Researcher: The target is an inorganic diphosphatase from Myxococcota: MDRRVEVVVEVPRFSPVKRGPSGAVEFISPLPAPFNYGSIPGTLAEDGEPRDVLLLGPRLPRGARGSGLVLGVVRFLDAGVPDPKVIAGERLGAFDRAQLEAFFHVYALAKRLAGRRPTRYEGFVAARDFAHIDALRL

The starting nanobody, numbered sequentially along its chain, is: QVQLQESGGGLVQPGGSLRLSCAASGSLSRFKVMGWYRQAPGKQRELVAAINRAGSTDYADSVKGRFTISRDNAKNTVYLQMNSLKPEDTAVYYCTAEKGFLSGDYWGQGTQVTVSS

Structure prediction before any mutation:
């Protein structure tokens, strides 16, 4: 079942800069992400925050509302804590999949080099293969 | 601008207990994950315990059942209760905090824990 979600963009595609609510710079990434990063308003993830989502497609400015179909979930371990990321967009081709995986491997490596271990990419589960997509509470 | 301030380290006999505290100060920020790492001389820094905002925890195998992590979200403070301490627990313990994905990580200066007869 295809599910479309709304995304509020927090970090635009290819932006090296993440800003806090006040607009102040919180982080400058050495590896700009090949996707927009944000959250799905009105949702509640396991950590008590709105569900994190990566929105494929054209760059959107911070604060913009985009949308996309739920394409799958990246399984990611961040300093010992599972931190799954919903992937949304119109389609995920083989090149898009490879770019996504390369990004997470490099991001995890950078975090491990900064001393944040264990941190690793643990795979991608496509939406059609994720039988409990409703468990994401989208 | 975020500063992490550790306290509670010291010298303790084997079998003893210590409680570490770490408060985040500076701008008011909501941290997704807070935790503790440790580094013994000549070893790599290793995760000891981590806790997210909802209270879900993870522990290194070597400390499970002996150490308990907790947090007070209102104070941006994380605690590590260390019981049944062993000489192998001797290390500098570092507090950490993370705002989330694609965000900076913050580290404290470390507090020494020494377990010795």
């Amino acid at each position: 079942m295809d599910r479309r979600v709304e995304v509020v963009v927090e970090v635009p595609r290819f932006s090296p800069v993440k800003r806090g609510p006040s607009g102040a710079v919180e982080f400058i990434s050495p590896l700009p992400a090949p996707f927009n990063y944000g959250s799905i308003p009105g949702t509640l993830a396991e950590d008590g925050e709105p569900r994190d989502v990566l929105l494929l497609g054209p760059r959107l400015p911070r604060g913009a509302r985009g949308s996309g179909l739920v394409l799958g979930v990246v399984r990611f371990l961040d300093a010992g804590v599972p931190d799954p990321k919903v992937i949304a967009g119109e389609r995920l081709g083989a090149f898009d999949r490879a770019q996504l995986e390369a990004f997470f491997h490099v991001y995890a490596l950078a975090k491990r080099l900064a001393g944040r271990r264990p941190t690793r990419y643990e795979g991608f589960v496509a939406a059609r293969d994720f039988a409990h997509i409703d468990a994401l509470r989208l | 601008q975020v500063q992490l301030q550790e306290s509670g380290g010291g010298l303790v006999q084997p079998g003893g207990s210590l409680r570490l505290s770490c408060a985040a100060s500076g701008s008011l920020s909501r941290f997704k994950v807070m935790g503790w790492y440790r580094q013994a001389p000549g070893k790599q820094r290793e995760l000891v315990a981590a806790i997210n905002r909802a209270g879900s925890t993870d522990y290194a195998d070597s400390v499970k059942g002996r150490f308990t992590i907790s947090r007070d979200n209102a104070k941006n403070t994380v605690y590590l209760q260390m019981n049944s301490l062993k000489p192998e627990d001797t290390a500098v313990y570092y507090c950490t905090a993370e705002k989330g994905f694609l965000s900076g990580d913050y580290w404290g200066q470390g507090t020494q824990v020494t377990v010795s007869s």

Modeller: Every structure and outcome here comes from computed predictions, not from measurements of binding.

Researcher: The first trial is S103H, in CDR3, where the binder's serine hydrogen-bonds to target Lys18. How does it fare?

Modeller: It comes out behind the starting design in the prediction, with no reliable pose. Histidine may be too bulky to replace that small hydroxyl. The starting design remains the template, the best so far.

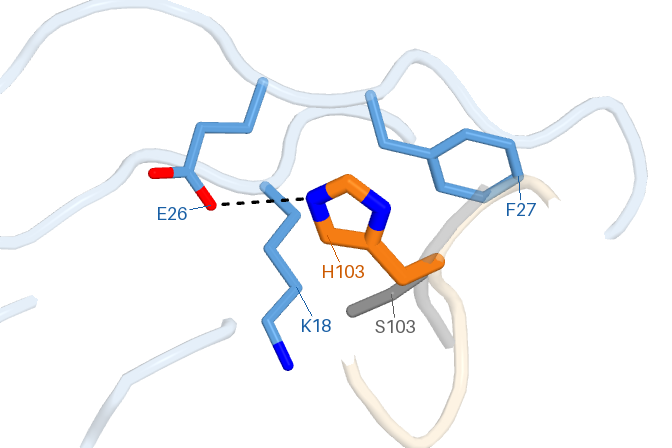
S103H near target Lys18, Glu26 and Phe27, with the old side chain gray, the new one orange and target residues blue. The close-ups each come from a single predicted structure, whose polar contacts are dashed; only those that persist from model to model count as bonds in the text.

Researcher: What about L102Y with D105Q? The leucine packs against target Tyr37, Phe103 and Tyr107, and the aspartate forms salt bridges with target Lys111 and Arg116.

Modeller: The prediction puts the pair behind, and the pose is uncertain. Crowding from tyrosine or loss of the charge could be responsible.

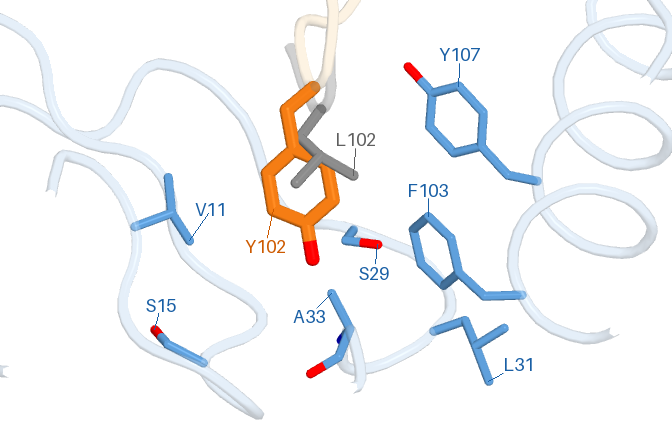
L102Y among target Leu31, Phe103 and Tyr107.

Researcher: And T96V, at a CDR3 threonine that hydrogen-bonds to target Arg116?

Modeller: That comes out behind. Valine makes no consistent target contact. It has threonine's shape without the hydroxyl, so the hydrogen bond probably matters.

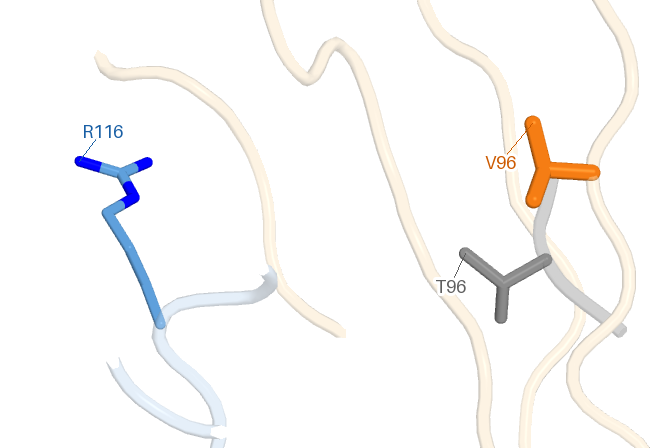
T96V beside target Arg116.

Researcher: Next are E98D and D105W. Both original acids pair with target Lys111 and Arg116, and Glu98 also lies near the target's negative Asp78.

Modeller: Together they come out ahead in the prediction and enter the template. Asp98 keeps both salt bridges, while Trp105 packs against target Lys111, Ala114 and Arg116, though a few contacts elsewhere disappear. One acid may suffice here, leaving the indole to cover the basic residues' hydrocarbon stems, but neither mutation can be credited alone.

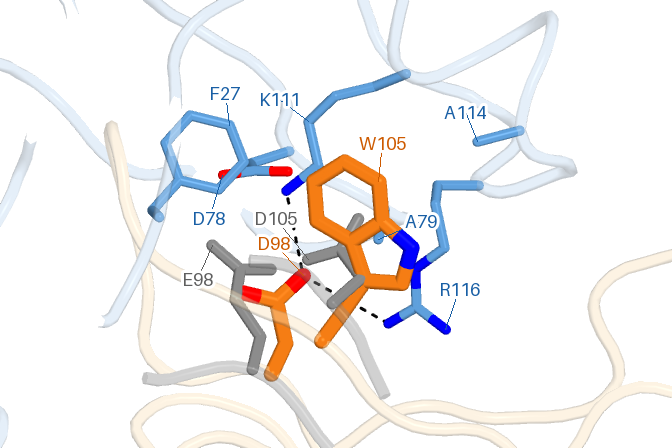
E98D and D105W with target Asp78, Lys111, Ala114 and Arg116.

Researcher: What does V33I do? This CDR1 valine rests against target Val81.

Modeller: It comes out level, so valine stays. Isoleucine touches the same residue, and its extra carbon apparently adds little.

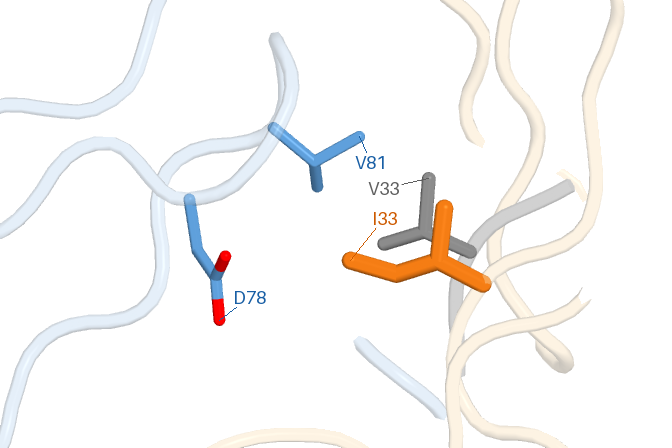
V33I near target Asp78 and Val81.

Researcher: Consider D98E with L102I. Asp98 bridges to target Lys111 and Arg116, while Leu102 lies against target Tyr37 and Tyr107.

Modeller: This variant falls behind the template. Glu98 keeps Lys111 but loses Arg116, and approaches target Asp83 as well as Asp78. Ile102 shifts its packing to target Val11 and Phe103. Added repulsion or altered leucine packing could explain the result.

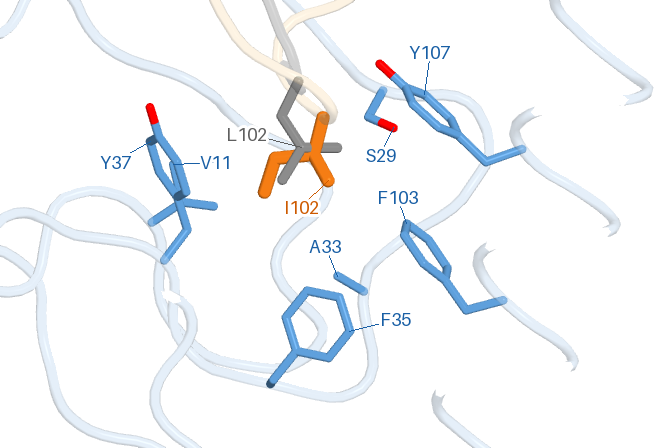
L102I among target Val11, Tyr37, Phe103 and Tyr107.

Researcher: How about R30Y and D98L? Arg30, in CDR1, pairs with target Glu49, and Asp98 with target Lys111 and Arg116.

Modeller: They come out far behind in the prediction, without a dependable pose. Removing complementary charges at two separate sites is the likely cause, though their shares are unknown.

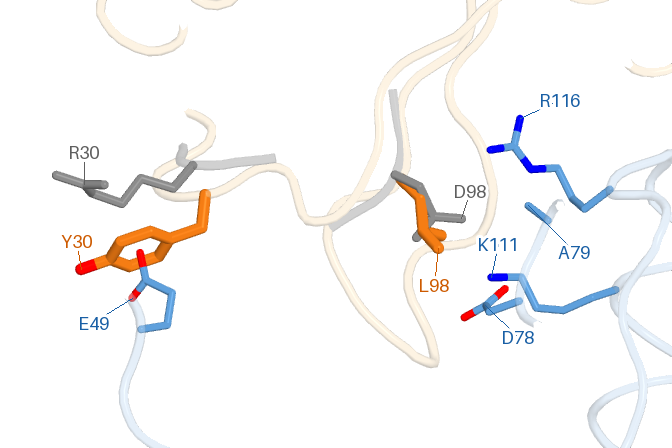
D98L and R30Y laid onto the earlier design's pose, near target Glu49, Lys111 and Arg116.

Researcher: Take F101Y with W105L. Phe101 nestles among target Phe35, Tyr37, Lys85, Phe103, Phe104 and Tyr107, and Trp105 covers target Lys111, Ala114 and Arg116.

Modeller: The prediction is about even, and the template stays. Tyr101 touches target Val11 and Tyr37, and Leu105 only Arg116. New contacts from binder Val33 and Tyr37 may offset the reduced packing.

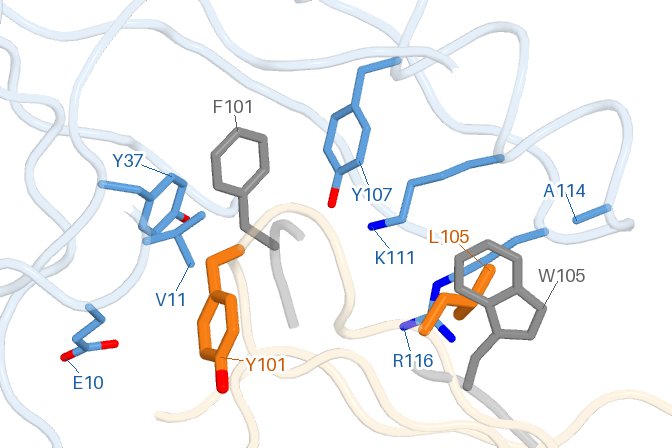
F101Y and W105L near target Val11, Tyr37 and Arg116.

Researcher: And F101P with W105Y, replacing the same phenylalanine in the aromatic pocket and the tryptophan over target Lys111, Ala114 and Arg116?

Modeller: Again level, so neither is kept. The pose shifts, with proline retaining most of the pocket contacts and tyrosine lying on Lys111 and Ala114. A compact nonpolar ring seems able to serve at 101, at least in this pairing.

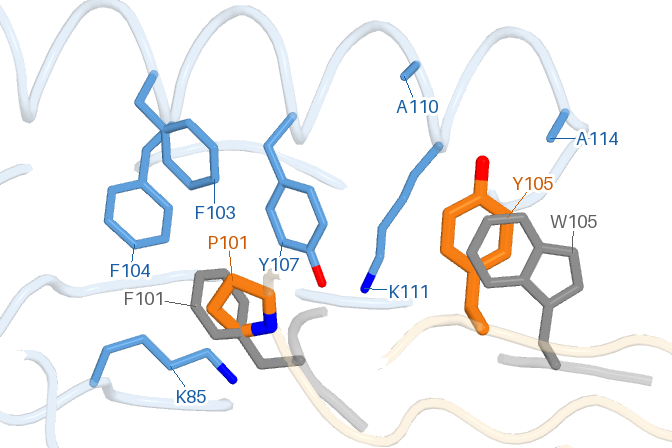
F101P and W105Y with target Phe103, Phe104, Tyr107 and Lys111.

Researcher: In CDR2, Ala54 only grazes target Glu46 and Asp47. What happens with A54R?

Modeller: Arginine comes out ahead in the prediction and joins the template. It packs against Glu46. No salt bridge appears, but a long, positive side chain plausibly suits this acidic loop.

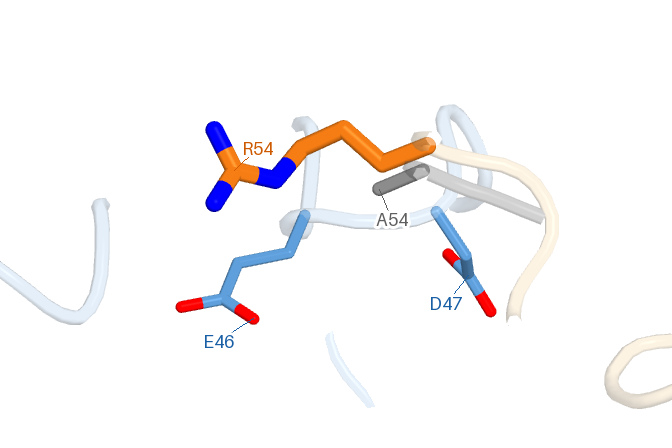
A54R beside target Glu46 and Asp47.

Researcher: Then F101T with W105L? Phe101 occupies the aromatic pocket, and Trp105 now touches target Phe27 alongside Lys111, Ala114 and Arg116.

Modeller: The pair lands far behind, with no trustworthy pose. Leu105 is tolerated alongside Tyr101 in the earlier template, so suspicion falls on threonine, which is small and polar for that pocket.

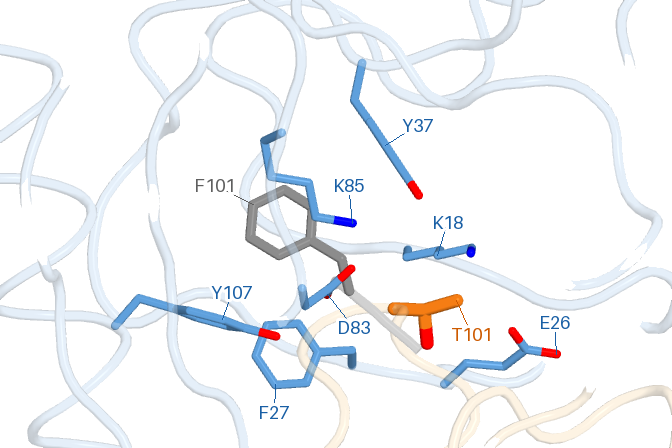
F101T laid onto the earlier design's pose, near target Tyr37, Lys85 and Tyr107.

Researcher: What about F101N alone, at the same contact with the target's aromatic residues?

Modeller: It too comes out far behind in the prediction, and no clear pose emerges. This isolates position 101: a polar amide probably cannot replace the ring's hydrophobic packing.

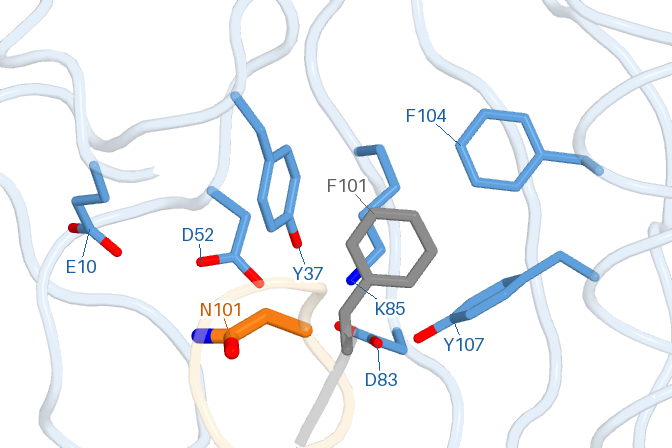
F101N near target Tyr37, Lys85, Phe104 and Tyr107.

Researcher: Back in CDR2 come S56R and D58Y. The serine has no consistent partner, and the aspartate touches target Gly80.

Modeller: The prediction places this pair ahead, and both carry forward. Arg56 forms a salt bridge with target Glu46, while Tyr58 packs against target Val81 and Pro82. Charge matching and nonpolar packing could each contribute.

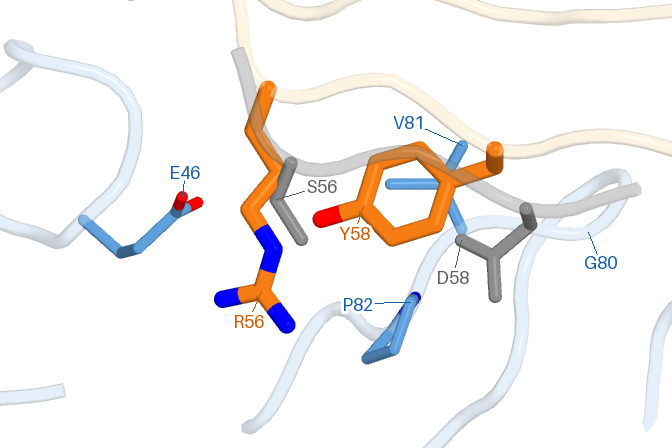
D58Y and S56R with target Glu46, Gly80, Val81 and Pro82.

Researcher: How do S103I and W105E fare? Ser103 hydrogen-bonds to target Lys18, and Trp105 lies over target Lys111, Ala114 and Arg116.

Modeller: They come out far behind. Ile103 touches target Tyr37 instead of bonding to Lys18. Glu105 gains a salt bridge with Arg116 but gives up the other packing, and binder Thr96 loses its hydrogen bond. One new charge pair apparently cannot repay those losses.

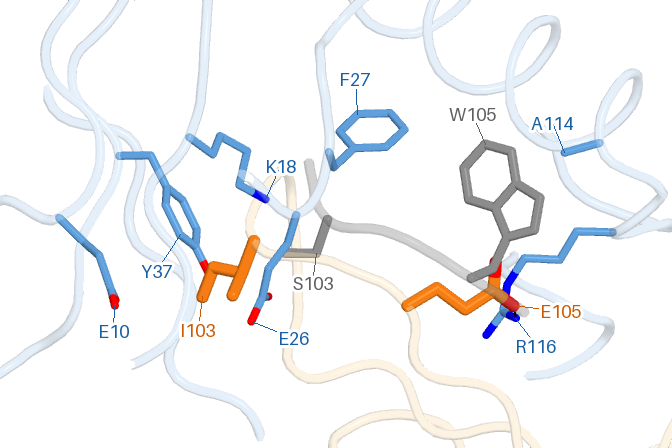
W105E and S103I near target Lys18, Tyr37 and Arg116.

Researcher: Next, R54Y with Y58Q. Arg54 now runs along target Glu46, Asp47 and Gly48, and Tyr58 rests on target Val81 and Pro82.

Modeller: This one is behind in the prediction. Tyr54 hydrogen-bonds to the Gly48 backbone and Gln58 keeps the same neighbours, but the binder's Arg30 salt bridge and Val33 contact disappear. Less positive charge or poorer nonpolar cover may be the cost.

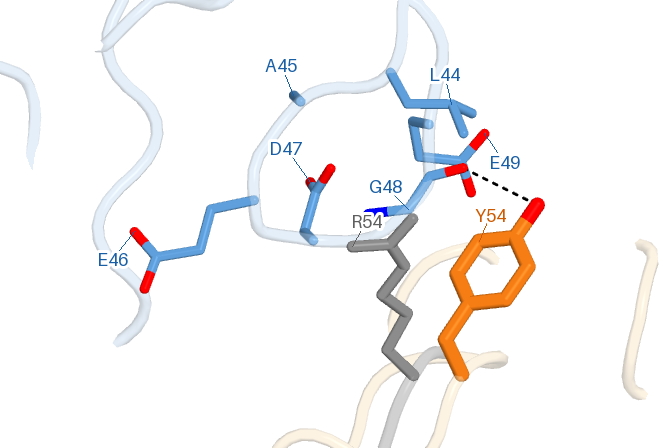
R54Y along the target loop from Leu44 to Glu49.

Researcher: What of S29D and R56K? Ser29, in CDR1, makes no regular target contact, while Arg56 pairs with target Glu46.

Modeller: They come out even, leaving the template unchanged. Asp29 also lacks a partner, Lys56 only brushes Glu46, and binder Arg30 loses its salt bridge. Retaining a positive charge near the acidic loop may be enough.

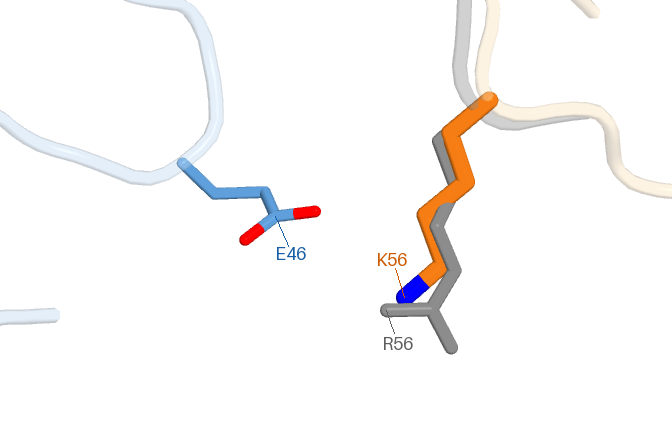
R56K beside target Glu46.

Researcher: And N52L with K99D? Asn52, in CDR2, hydrogen-bonds to target Glu46 and touches Asp47, while Lys99, in CDR3, now has only faint contact with target Glu26.

Modeller: The prediction shows no real difference, so neither is adopted. Leu52 packs on target Val81, and Asp99 skims target Pro21. Several contacts elsewhere vanish, and the contacts alone do not explain the tie.

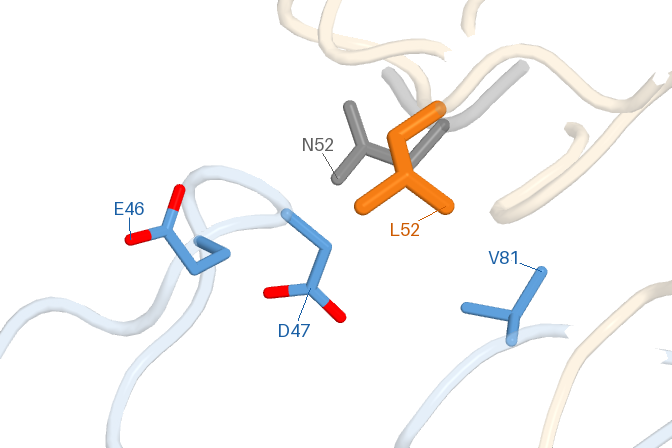
N52L near target Glu46, Asp47 and Val81.

Researcher: Which design is best overall?

Modeller: The one carrying A54R, S56R, D58Y, E98D and D105W. It comes out far ahead of the start in the prediction, with a confidently modelled interface: QVQLQESGGGLVQPGGSLRLSCAASGSLSRFKVMGWYRQAPGKQRELVAAINRRGRTYYADSVKGRFTISRDNAKNTVYLQMNSLKPEDTAVYYCTADKGFLSGWYWGQGTQVTVSS

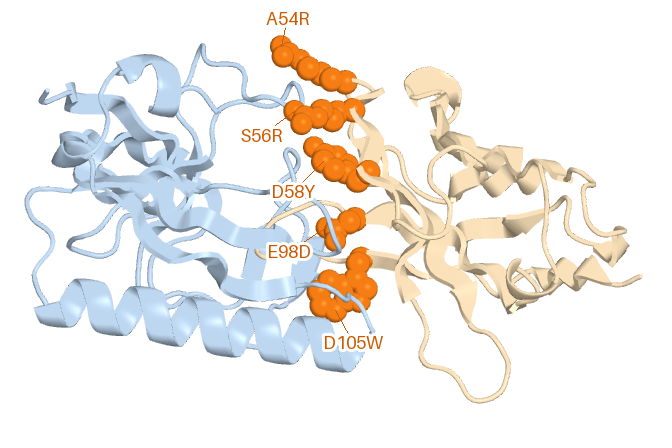
The final complex, with the target pale blue, the binder pale orange and side chains that differ from the start as orange spheres.

Researcher: So what does this target want from a binder?

Modeller: The predictions favor hydrophobic packing in the target's aromatic pocket, supplied by binder Phe101 and Leu102. Tyrosine or proline at 101 is tolerated in paired mutations, whereas variants with threonine or asparagine fall far behind. Nearby, they favor small hydroxyl side chains: Ser103 for target Lys18 and Thr96 for target Arg116.

At target Lys111 and Arg116, they favor a short acid at binder position 98 together with a broad ring at 105. The target's acidic loop, Glu46 to Glu49, suits positive side chains such as binder Arg30, Lys32, Arg53, Arg54 and Arg56, although several are never varied alone. Binder Val33 and Tyr58 provide nonpolar cover around target Val81 and Pro82.

The predictions argue against small polar residues at 101, bulky ones at 103, losing the hydroxyl at 96, and removing the charges at 30 and 98 together.